Side-chain swaps in an antibody Fv against a Roadblock/LAMTOR2 domain

The starting design is an antibody Fv modelled against a Roadblock/LAMTOR2 domain-containing protein from the Terrabacteria group. All structures and binding effects described here are computed, not measured.

Target: MALRTLLQELILDDARAAAVGGMDGTLVEAVVKEGGVDLGRMAADLATLMKLGAFCARKLDGGDLDAVSVTMDRLALLVMALTPEHFVAVVLRAGGNVARARLAIKKRRSELVEQLT

Starting design: VH: EVQLQESGPSLVKPSQTLSLTCSVTGDSISSKEWSWIRKFPGNKLEYMGYIYETGYTSYHPSLKSRISITRDTSKNQYYLQLNSVTTEDTATYYCASRLGEVWGAGTTVTVSS VL: DIVLTQSPATLSVTPGDSVSLSCRASQSVLFSLHWYQQKSHESPRLLIKYTDVLNSGIPSRFSGSGSGTDFTLSINSVETEDFGMYFCQQNDGGRVTFGGGTKLEIK

Predicted starting complex, target first:
């Protein structure tokens, strides 16, 4: 299944945009609903967020970073590690179910990783 | 206690394929990330690549066309294959966890006619 | 391609001296800079991970500092067992590279 199609499946609920990016700040693929946030323009910023989260995880002796979520007045952002070199990000509407989005990504993780090899 | 041990030939002819095995004890190879690193004459280290718990691999770009890292979870081993070797591939080869928390003892491989 | 430049190439000291070893990255690696020691006829040993996190079992006389492009490994009161090669390594989510090393030797 193509990466774009997998990302489109993530935006069926309260998600407005999804993207896969590299920890090096590159964009791999992005999809967005009409009027949604363009995560492609943020790929480097999302990579920096994940690197800082990973640093915190190591300092706390918490192991490898799994996910970072950012709750905002109008949106929620979820970023999850896929491989040591890649992450997936999803933007949700205000009040969106971050836990459901996390589960949806977990269910597709093997297919997402397969597209990155 | 986690231990790693390299095994394979100490001499390989130019143009042949170098094949090394890393045997892991004290941990499952499917729960961590494992790497190959080599040290050239002159004390230069090169990170060759790694294999992730899902089977995802990442390689040094200069090696990408001729390197393969694979694993056998039933034997708790992972492998290095380096094709088309030259004398410039003469080095001591190490297996290690991805950040080098644990290293093997190293095996010296000479590429010579 | 991130190049790590270590300086000095060789550092000659007397046991008991305190020393600092430098590693400079050609572009920012944030905090993903690690330090290794390799003594003669031994495998490398991880000393410091993520700039300043001491690896398990490493003596507290070792410490790391820096961020971005400039990093330092410090050894407070060098012991005879500390002589050998020291390498920095970056792992910034992409290509992993090592510095060229600093040899710490007895004066």
């Amino acid at each position: 299944m193509a990466l774009r199609t997998l990302l489109q499946e993530l935006i069926l609920d309260d998600a407005r945009a999804a993207a896969v990016g590299g920890m090096d700040g590159t964009l791999v693929e992005a999809v967005v609903k009409e009027g949604g946030v363009d995560l492609g323009r943020m790929a480097a910023d999302l990579a920096t967020l994940m690197k800082l989260g990973a640093f915190c995880a190591r300092k706390l002796d918490g192991g490898d970073l799994d996910a970072v979520s950012v709750t905002m007045d109008r949106l929620a952002l979820l970023v999850m590690a896929l491989t040591p070199e890649h992450f997936v990000a999803v933007v949700l509407r205000a009040g969106g179910n971050v836990a459901r989005a996390r589960l949806a990504i977990k269910k597709r993780r093997s297919e997402l990783v397969e597209q990155l090899t | 206690e986690v231990q790693l041990q390299e095994s394979g030939p100490s001499l390989v002819k130019p143009s042949q394929t170098l094949s090394l095995t890393c045997s892991v004890t004290g941990d499952s190879i499917s729960s961590k990330e494992w790497s190959w690193i080599r040290k050239f004459p002159g004390n230069k280290l090169e990170y060759m690549g790694y294999i992730y718990e899902t089977g995802y691999t990442s390689y040094h770009p200069s090696l990408k066309s001729r390197i393969s890292i694979t694993r056998d979870t039933s034997k708790n081993q992972y492998y290095l294959q380096l094709n088309s070797v030259t004398t410039e591939d003469t080095a001591t080869y190490y297996c290690a966890s991805r950040l080098g928390e644990v290293w093997g003892a190293g095996t010296t491989v000479t590429v010579s006619s | 391609d991130i190049v790590l430049t270590q300086s000095p190439a060789t550092l000659s000291v007397t046991p008991g001296d305190s020393v600092s070893l430098s590693c400079r990255a050609s572009q920012s690696v944030l905090f993903s800079l690690h330090w290794y020691q390799q003594k003669s006829h031994e495998s490398p040993r991880l000393l410091i991970k993520y700039t300043d996190v001491l690896n398990s079992g490493i003596p507290s006389r070792f410490s790391g500092s820096g961020s971005g492009t400039d990093f330092t490994l410090s050894i407070n009161s060098v012991e005879t067992e500390d002589f050998g090669m020291y390498f920095c390594q970056q792992n910034d989510g992409g290509r992993v590279t090592f510095g060229g090393g600093t040899k710490l030797e007895i004066k």

Numbering is sequential along each chain. H: and L: mark the heavy and light chains; unprefixed residues belong to the target.

The heavy chain sits over the Pro84–Glu85 loop. In CDR-H2, H:Tyr50 and H:Ser58 hydrogen-bond to Glu85, H:Tyr52 bonds to Arg109, and H:Tyr56 covers a neighboring patch. The light chain lies along a helix, with L:Leu30 against Lys51, L:Phe31 against Leu52 and Phe55, and salt bridges from L:Asp92 to Lys51 and L:Asp52 to Lys59. Each round alters the working design, the best so far, beginning with this one.

1. With L:S32D and L:Y50L, the design ranks worse. L:Ser32 makes no lasting contact, while L:Tyr50 in CDR-L2 rests against Phe55 and Arg58. The variant cannot be placed reliably, so the effect of trading that ring for leucine is unclear.

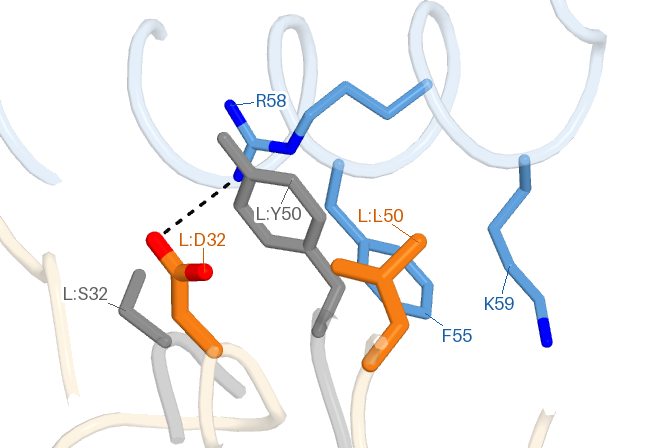
L:Y50L and L:S32D near Phe55, Arg58 and Lys59, with old side chains gray, new ones orange and target residues blue. Throughout, dashed lines are the polar contacts of just the one model drawn; the text counts only contacts that most of the models share.

2. Swapping in H:Y52L, H:R98T and H:L99K reduces predicted binding. Leucine lacks the hydroxyl that H:Tyr52 offers Arg109, and the CDR-H3 swaps replace residues touching Pro84 and, faintly, Arg58. Any could matter, as the new pose is uncertain.

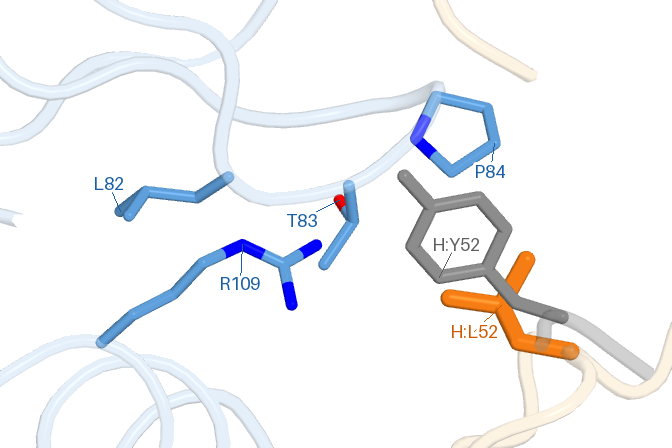
H:Y52L beside Thr83, Pro84 and Arg109.

3. The combination H:Y56R, L:D92S and L:G94V is disfavored by the calculation. It removes the ring covering Thr83, His86, Leu116 and Thr117, gives up the Lys51 salt bridge, and adds bulk near Glu85. No dependable pose emerges to separate these effects.

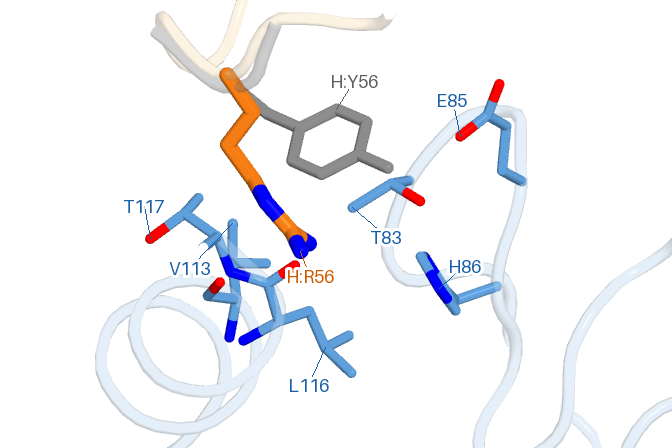
H:Y56R overlaid on the earlier pose, near Thr83, His86 and Leu116.

4. H:S58A and H:R98P bring a predicted loss. Alanine cannot keep the serine's hydrogen bond to Glu85, and proline may constrain CDR-H3 where it meets Pro84. Both explanations are inferences, since the complex is poorly defined.

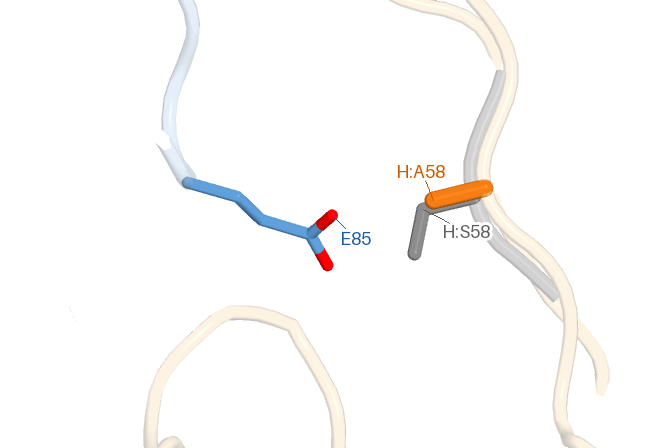
H:S58A overlaid on the earlier pose, beside Glu85.

5. Under H:L99G, H:E101D, L:N55Q and L:G93N, predicted affinity decreases. The replaced residues touch the target lightly at most, and the variant has no trustworthy placement, so contacts do not explain the result. The starting design remains the working design.

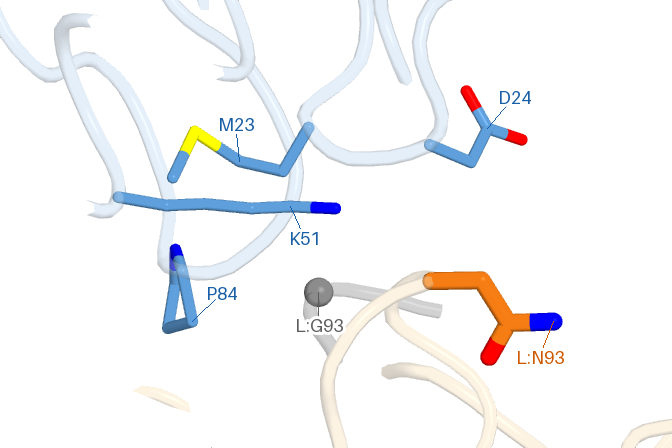
L:G93N overlaid on the earlier pose, near Met23, Asp24 and Lys51.

6. With H:L99Y, H:G100L, L:Y50L and L:G93N, the design ranks better, and all four swaps are carried forward. H:Tyr99 lies against Arg58, which leucine only grazed, and L:Asn93 settles against Met23 and Asp24. L:Leu50 keeps Phe55 and Arg58 and adds Lys59, plausibly suiting the hydrocarbon stems of those basic side chains. H:Leu100 makes no lasting contact. Elsewhere, H:Glu53 pairs with Arg109 and H:Arg98 meets Asp64, while H:Tyr56 gains Val113 but loses its bond to Glu85. Both light-chain swaps appeared in earlier losing sets, so the accompanying changes matter.

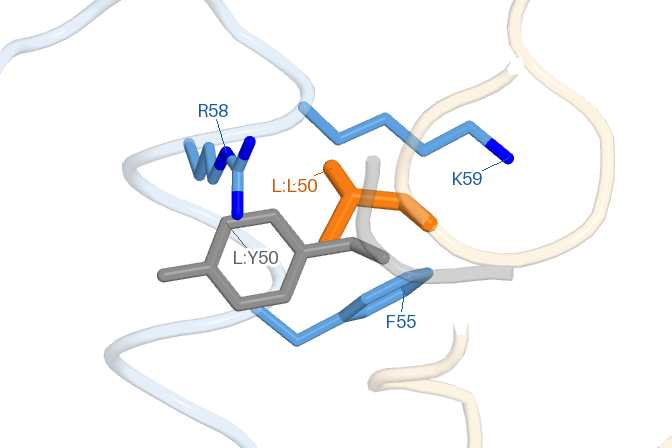
L:Y50L beside Phe55, Arg58 and Lys59.

7. H:R98K and L:D92I yield a predicted gain, and both are kept. Lysine preserves the arginine's salt bridge to Asp64. In CDR-L3, isoleucine gives up the bridge to Lys51 but stays against it, and L:Asn93 now hydrogen-bonds to that lysine. H:Glu33 also no longer sits close to the like-charged Asp64. Lys51 apparently can do without an acidic partner.

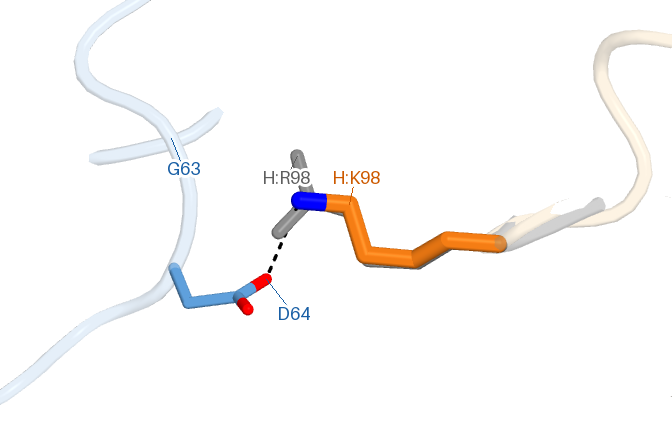
H:R98K beside Gly63 and Asp64.

8. For H:Y99W and L:N93G, predicted binding is reduced. Tryptophan retains Arg58 and reaches Gly63, but lacks the tyrosine's hydrogen bond to Asp64. Glycine forfeits the Lys51 bond and the close fit against Met23 and Asp24. H:Tyr52 and H:Glu53 also release Arg109, and L:Arg95 loses its close fit to Glu85. H:Tyr56 regains its Glu85 bond, seemingly too little to compensate.

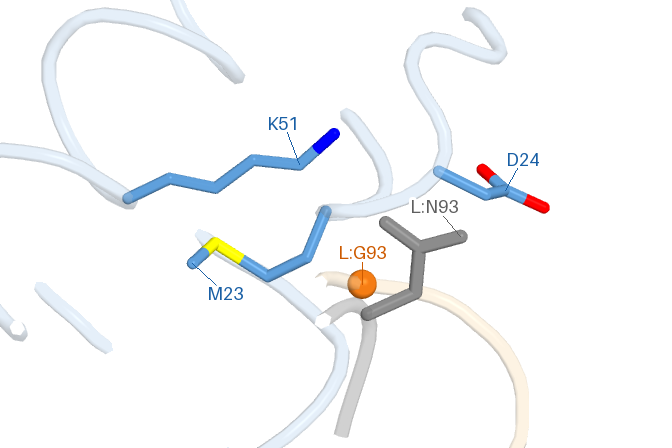
L:N93G beside Met23, Asp24 and Lys51.

9. H:Y56R alone causes a large predicted loss, leaving no reliable pose. Tyrosine spans Thr83, His86, Val113 and Leu116, a partly nonpolar surface that probably suits a flat ring better than a flexible, charged chain. This swap may also have contributed in round 3.

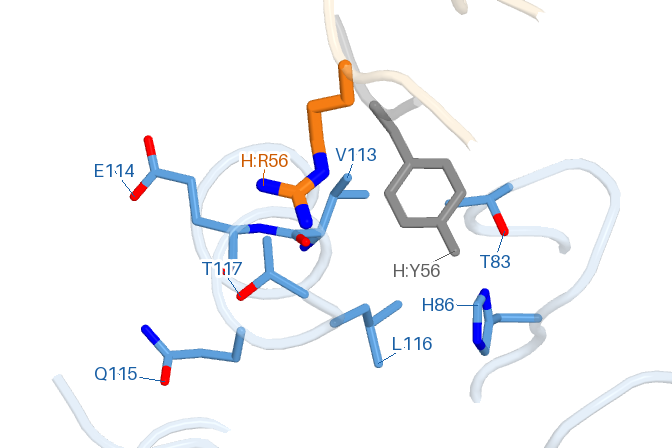
H:Y56R overlaid on the earlier pose, near Thr83, His86, Val113 and Leu116.

10. With H:Y52R, H:K98R and L:L50S, the design ranks far worse and its placement is uncertain. H:Arg52 would put positive charge beside Arg109, and serine offers little surface to Phe55, Arg58 and Lys59. These seem likelier causes than H:Arg98, which has already paired with Asp64.

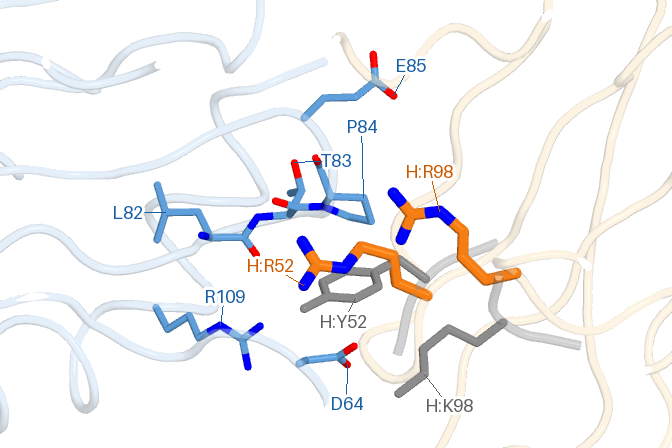
H:Y52R and H:K98R overlaid on the earlier pose, near Asp64, Pro84 and Arg109.

11. The set L:F31W, L:L50Y, L:I92W and L:N93I is strongly disfavored by the calculation. Larger aromatics may crowd the helix around Lys51 and Phe55, and isoleucine cannot reproduce the asparagine's hydrogen bond. Without a credible pose, neither idea is confirmed.

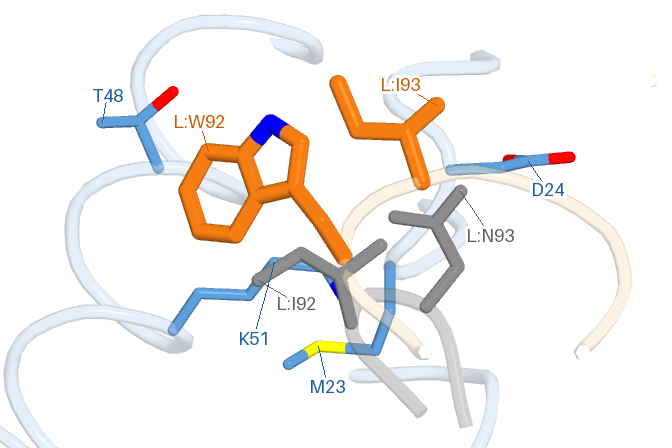
L:N93I and L:I92W near Met23, Asp24 and Lys51.

12. On adding H:E33R, L:S32D and L:R95K, predicted affinity increases, and all three enter the working design. In CDR-H1, H:Arg33 rests against Pro84, which glutamate only brushed. In CDR-L1, L:Asp32 forms a salt bridge to Arg58, where serine had no lasting contact. L:Lys95 maintains the arginine's bridge to Glu85. At Asp64, H:Lys32 replaces H:Lys98 as the ionic partner, and H:Tyr99 bonds to the backbone. Better charge matching is a plausible cause, though L:S32D also belonged to the losing pair in round 1.

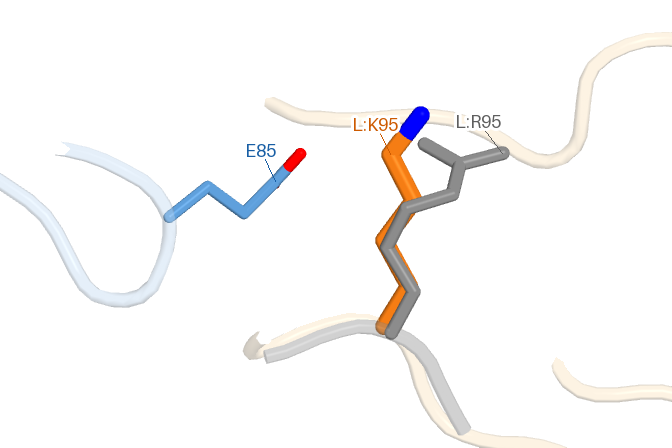
L:R95K beside Glu85.

13. L:F31Y, L:V53Y and L:K95R leave predicted binding essentially unchanged, and are not kept. Tyrosine meets Phe55 as phenylalanine does, and arginine bridges to Glu85 as lysine does, suggesting tolerance for similar chemistry. L:Tyr53 finds no steady partner where valine skimmed Lys59, and the L:Asp52 bridge to Lys59 disappears.

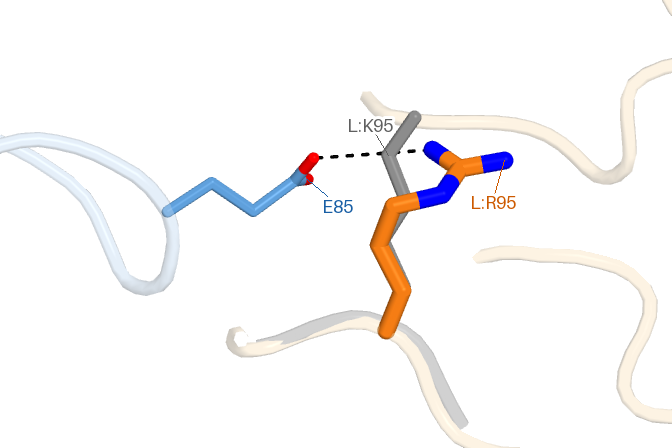
L:K95R beside Glu85.

14. With H:Y52H, H:S58D, L:L50A and L:V53L, predicted binding is sharply reduced, and no pose is convincing. Aspartate would face the like-charged Glu85, histidine may fall short of Arg109, and alanine withdraws surface from Arg58 and Lys59. L:V53L enlarges a marginal contact residue. The individual costs are unresolved.

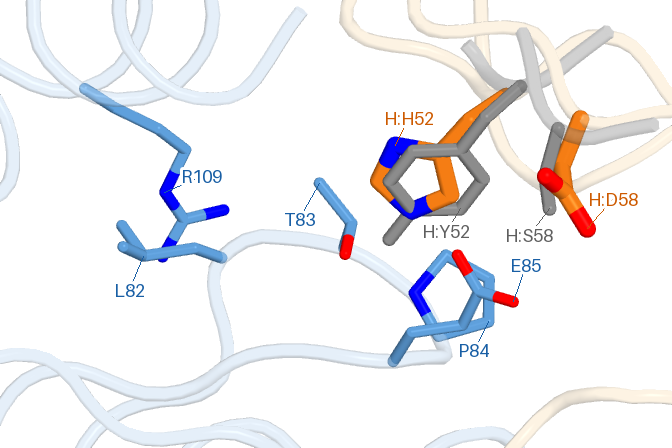
H:Y52H and H:S58D near Pro84, Glu85 and Arg109.

15. H:S58K alone ranks far worse. It removes the serine hydroxyl bonded to Glu85, and the complex becomes ill-defined despite lysine's complementary charge. With alanine and aspartate also in losing sets, the site probably calls for a small hydrogen-bond donor.

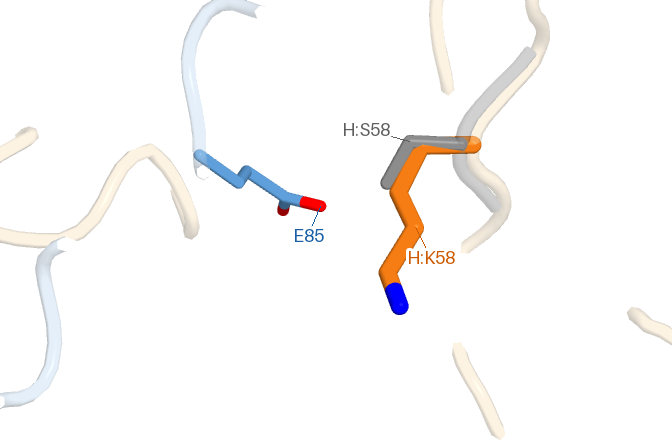
H:S58K beside Glu85.

16. H:K98S alone is favored by the calculation and is carried forward. Neither side chain holds a steady target contact here, and both the H:Lys32 bridge to Asp64 and the H:Tyr99 bond to its backbone are lost. The contacts do not account for this predicted gain.

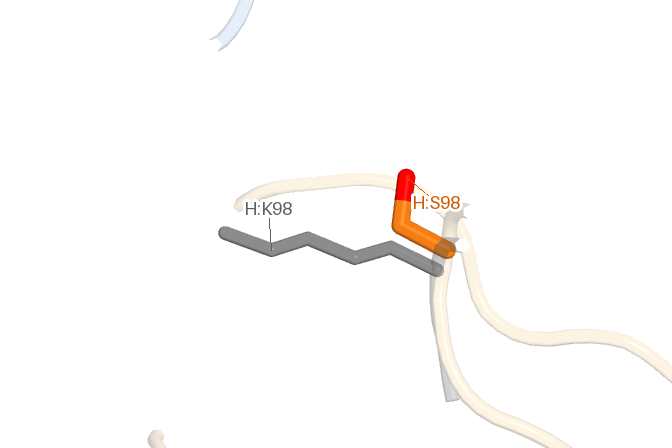
H:K98S, with no target residue near enough to draw.

17. With L:F31I and L:V53L, the design ranks about the same, and neither swap is kept. Isoleucine takes over the Phe55 contact, suggesting that a ring is unnecessary, and leucine meets Lys59 as valine does. L:Lys49 gains contact with Arg58, while L:Asp52 loses its bridge to Lys59.

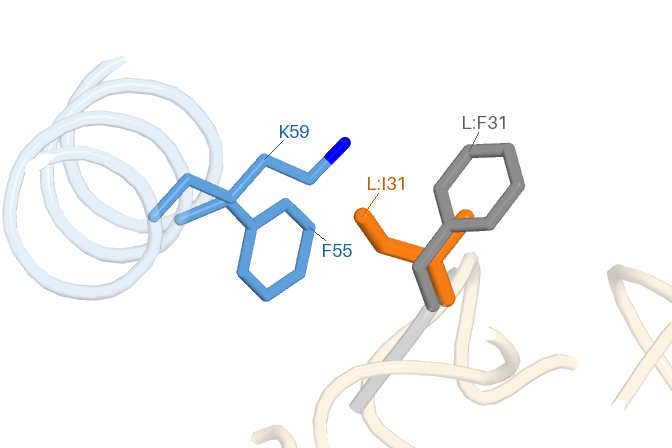
L:F31I near Phe55 and Lys59.

The best design is that of round 16, which ranks far better than the start and has a confidently predicted interface. It carries H:E33R, H:R98S, H:L99Y, H:G100L, L:S32D, L:Y50L, L:D92I, L:G93N and L:R95K.

Final design: VH: EVQLQESGPSLVKPSQTLSLTCSVTGDSISSKRWSWIRKFPGNKLEYMGYIYETGYTSYHPSLKSRISITRDTSKNQYYLQLNSVTTEDTATYYCASSYLEVWGAGTTVTVSS VL: DIVLTQSPATLSVTPGDSVSLSCRASQSVLFDLHWYQQKSHESPRLLIKLTDVLNSGIPSRFSGSGSGTDFTLSINSVETEDFGMYFCQQNINGKVTFGGGTKLEIK

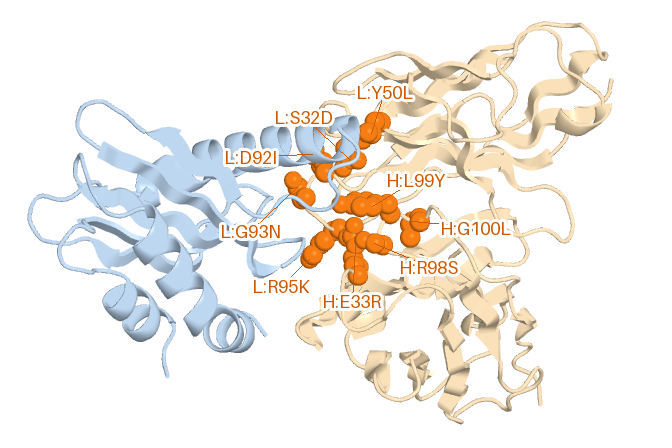
The whole final complex, with the target pale blue, the binder pale orange and side chains differing from the start as orange spheres.

On the heavy chain, the predictions favor H:Tyr56 over the patch around Val113 and Leu116, and the small H:Ser58 beside Glu85; single swaps support both. With less direct evidence, they favor H:Tyr52 and the acidic H:Glu53 at Arg109, H:Arg33 against Pro84, and H:Tyr99 between Arg58 and Asp64. H:Tyr50 keeps its Glu85 bond but is never varied. At H:98, serine is preferred to lysine in the final setting.

On the light chain, the favored pattern is moderate hydrophobic bulk at L:31, L:50 and L:92 against the helix, with L:Asp32 facing Arg58, L:Asn93 bonding to Lys51 and a basic L:95 facing Glu85. L:Asp52 pairs with Lys59, though variants without that bridge rank similarly. The predictions argue most clearly against arginine at H:56 and lysine at H:58. More tentatively, they discourage replacing H:Tyr52, shrinking L:Leu50 to serine or alanine, and loading the helix face with several larger aromatics at once.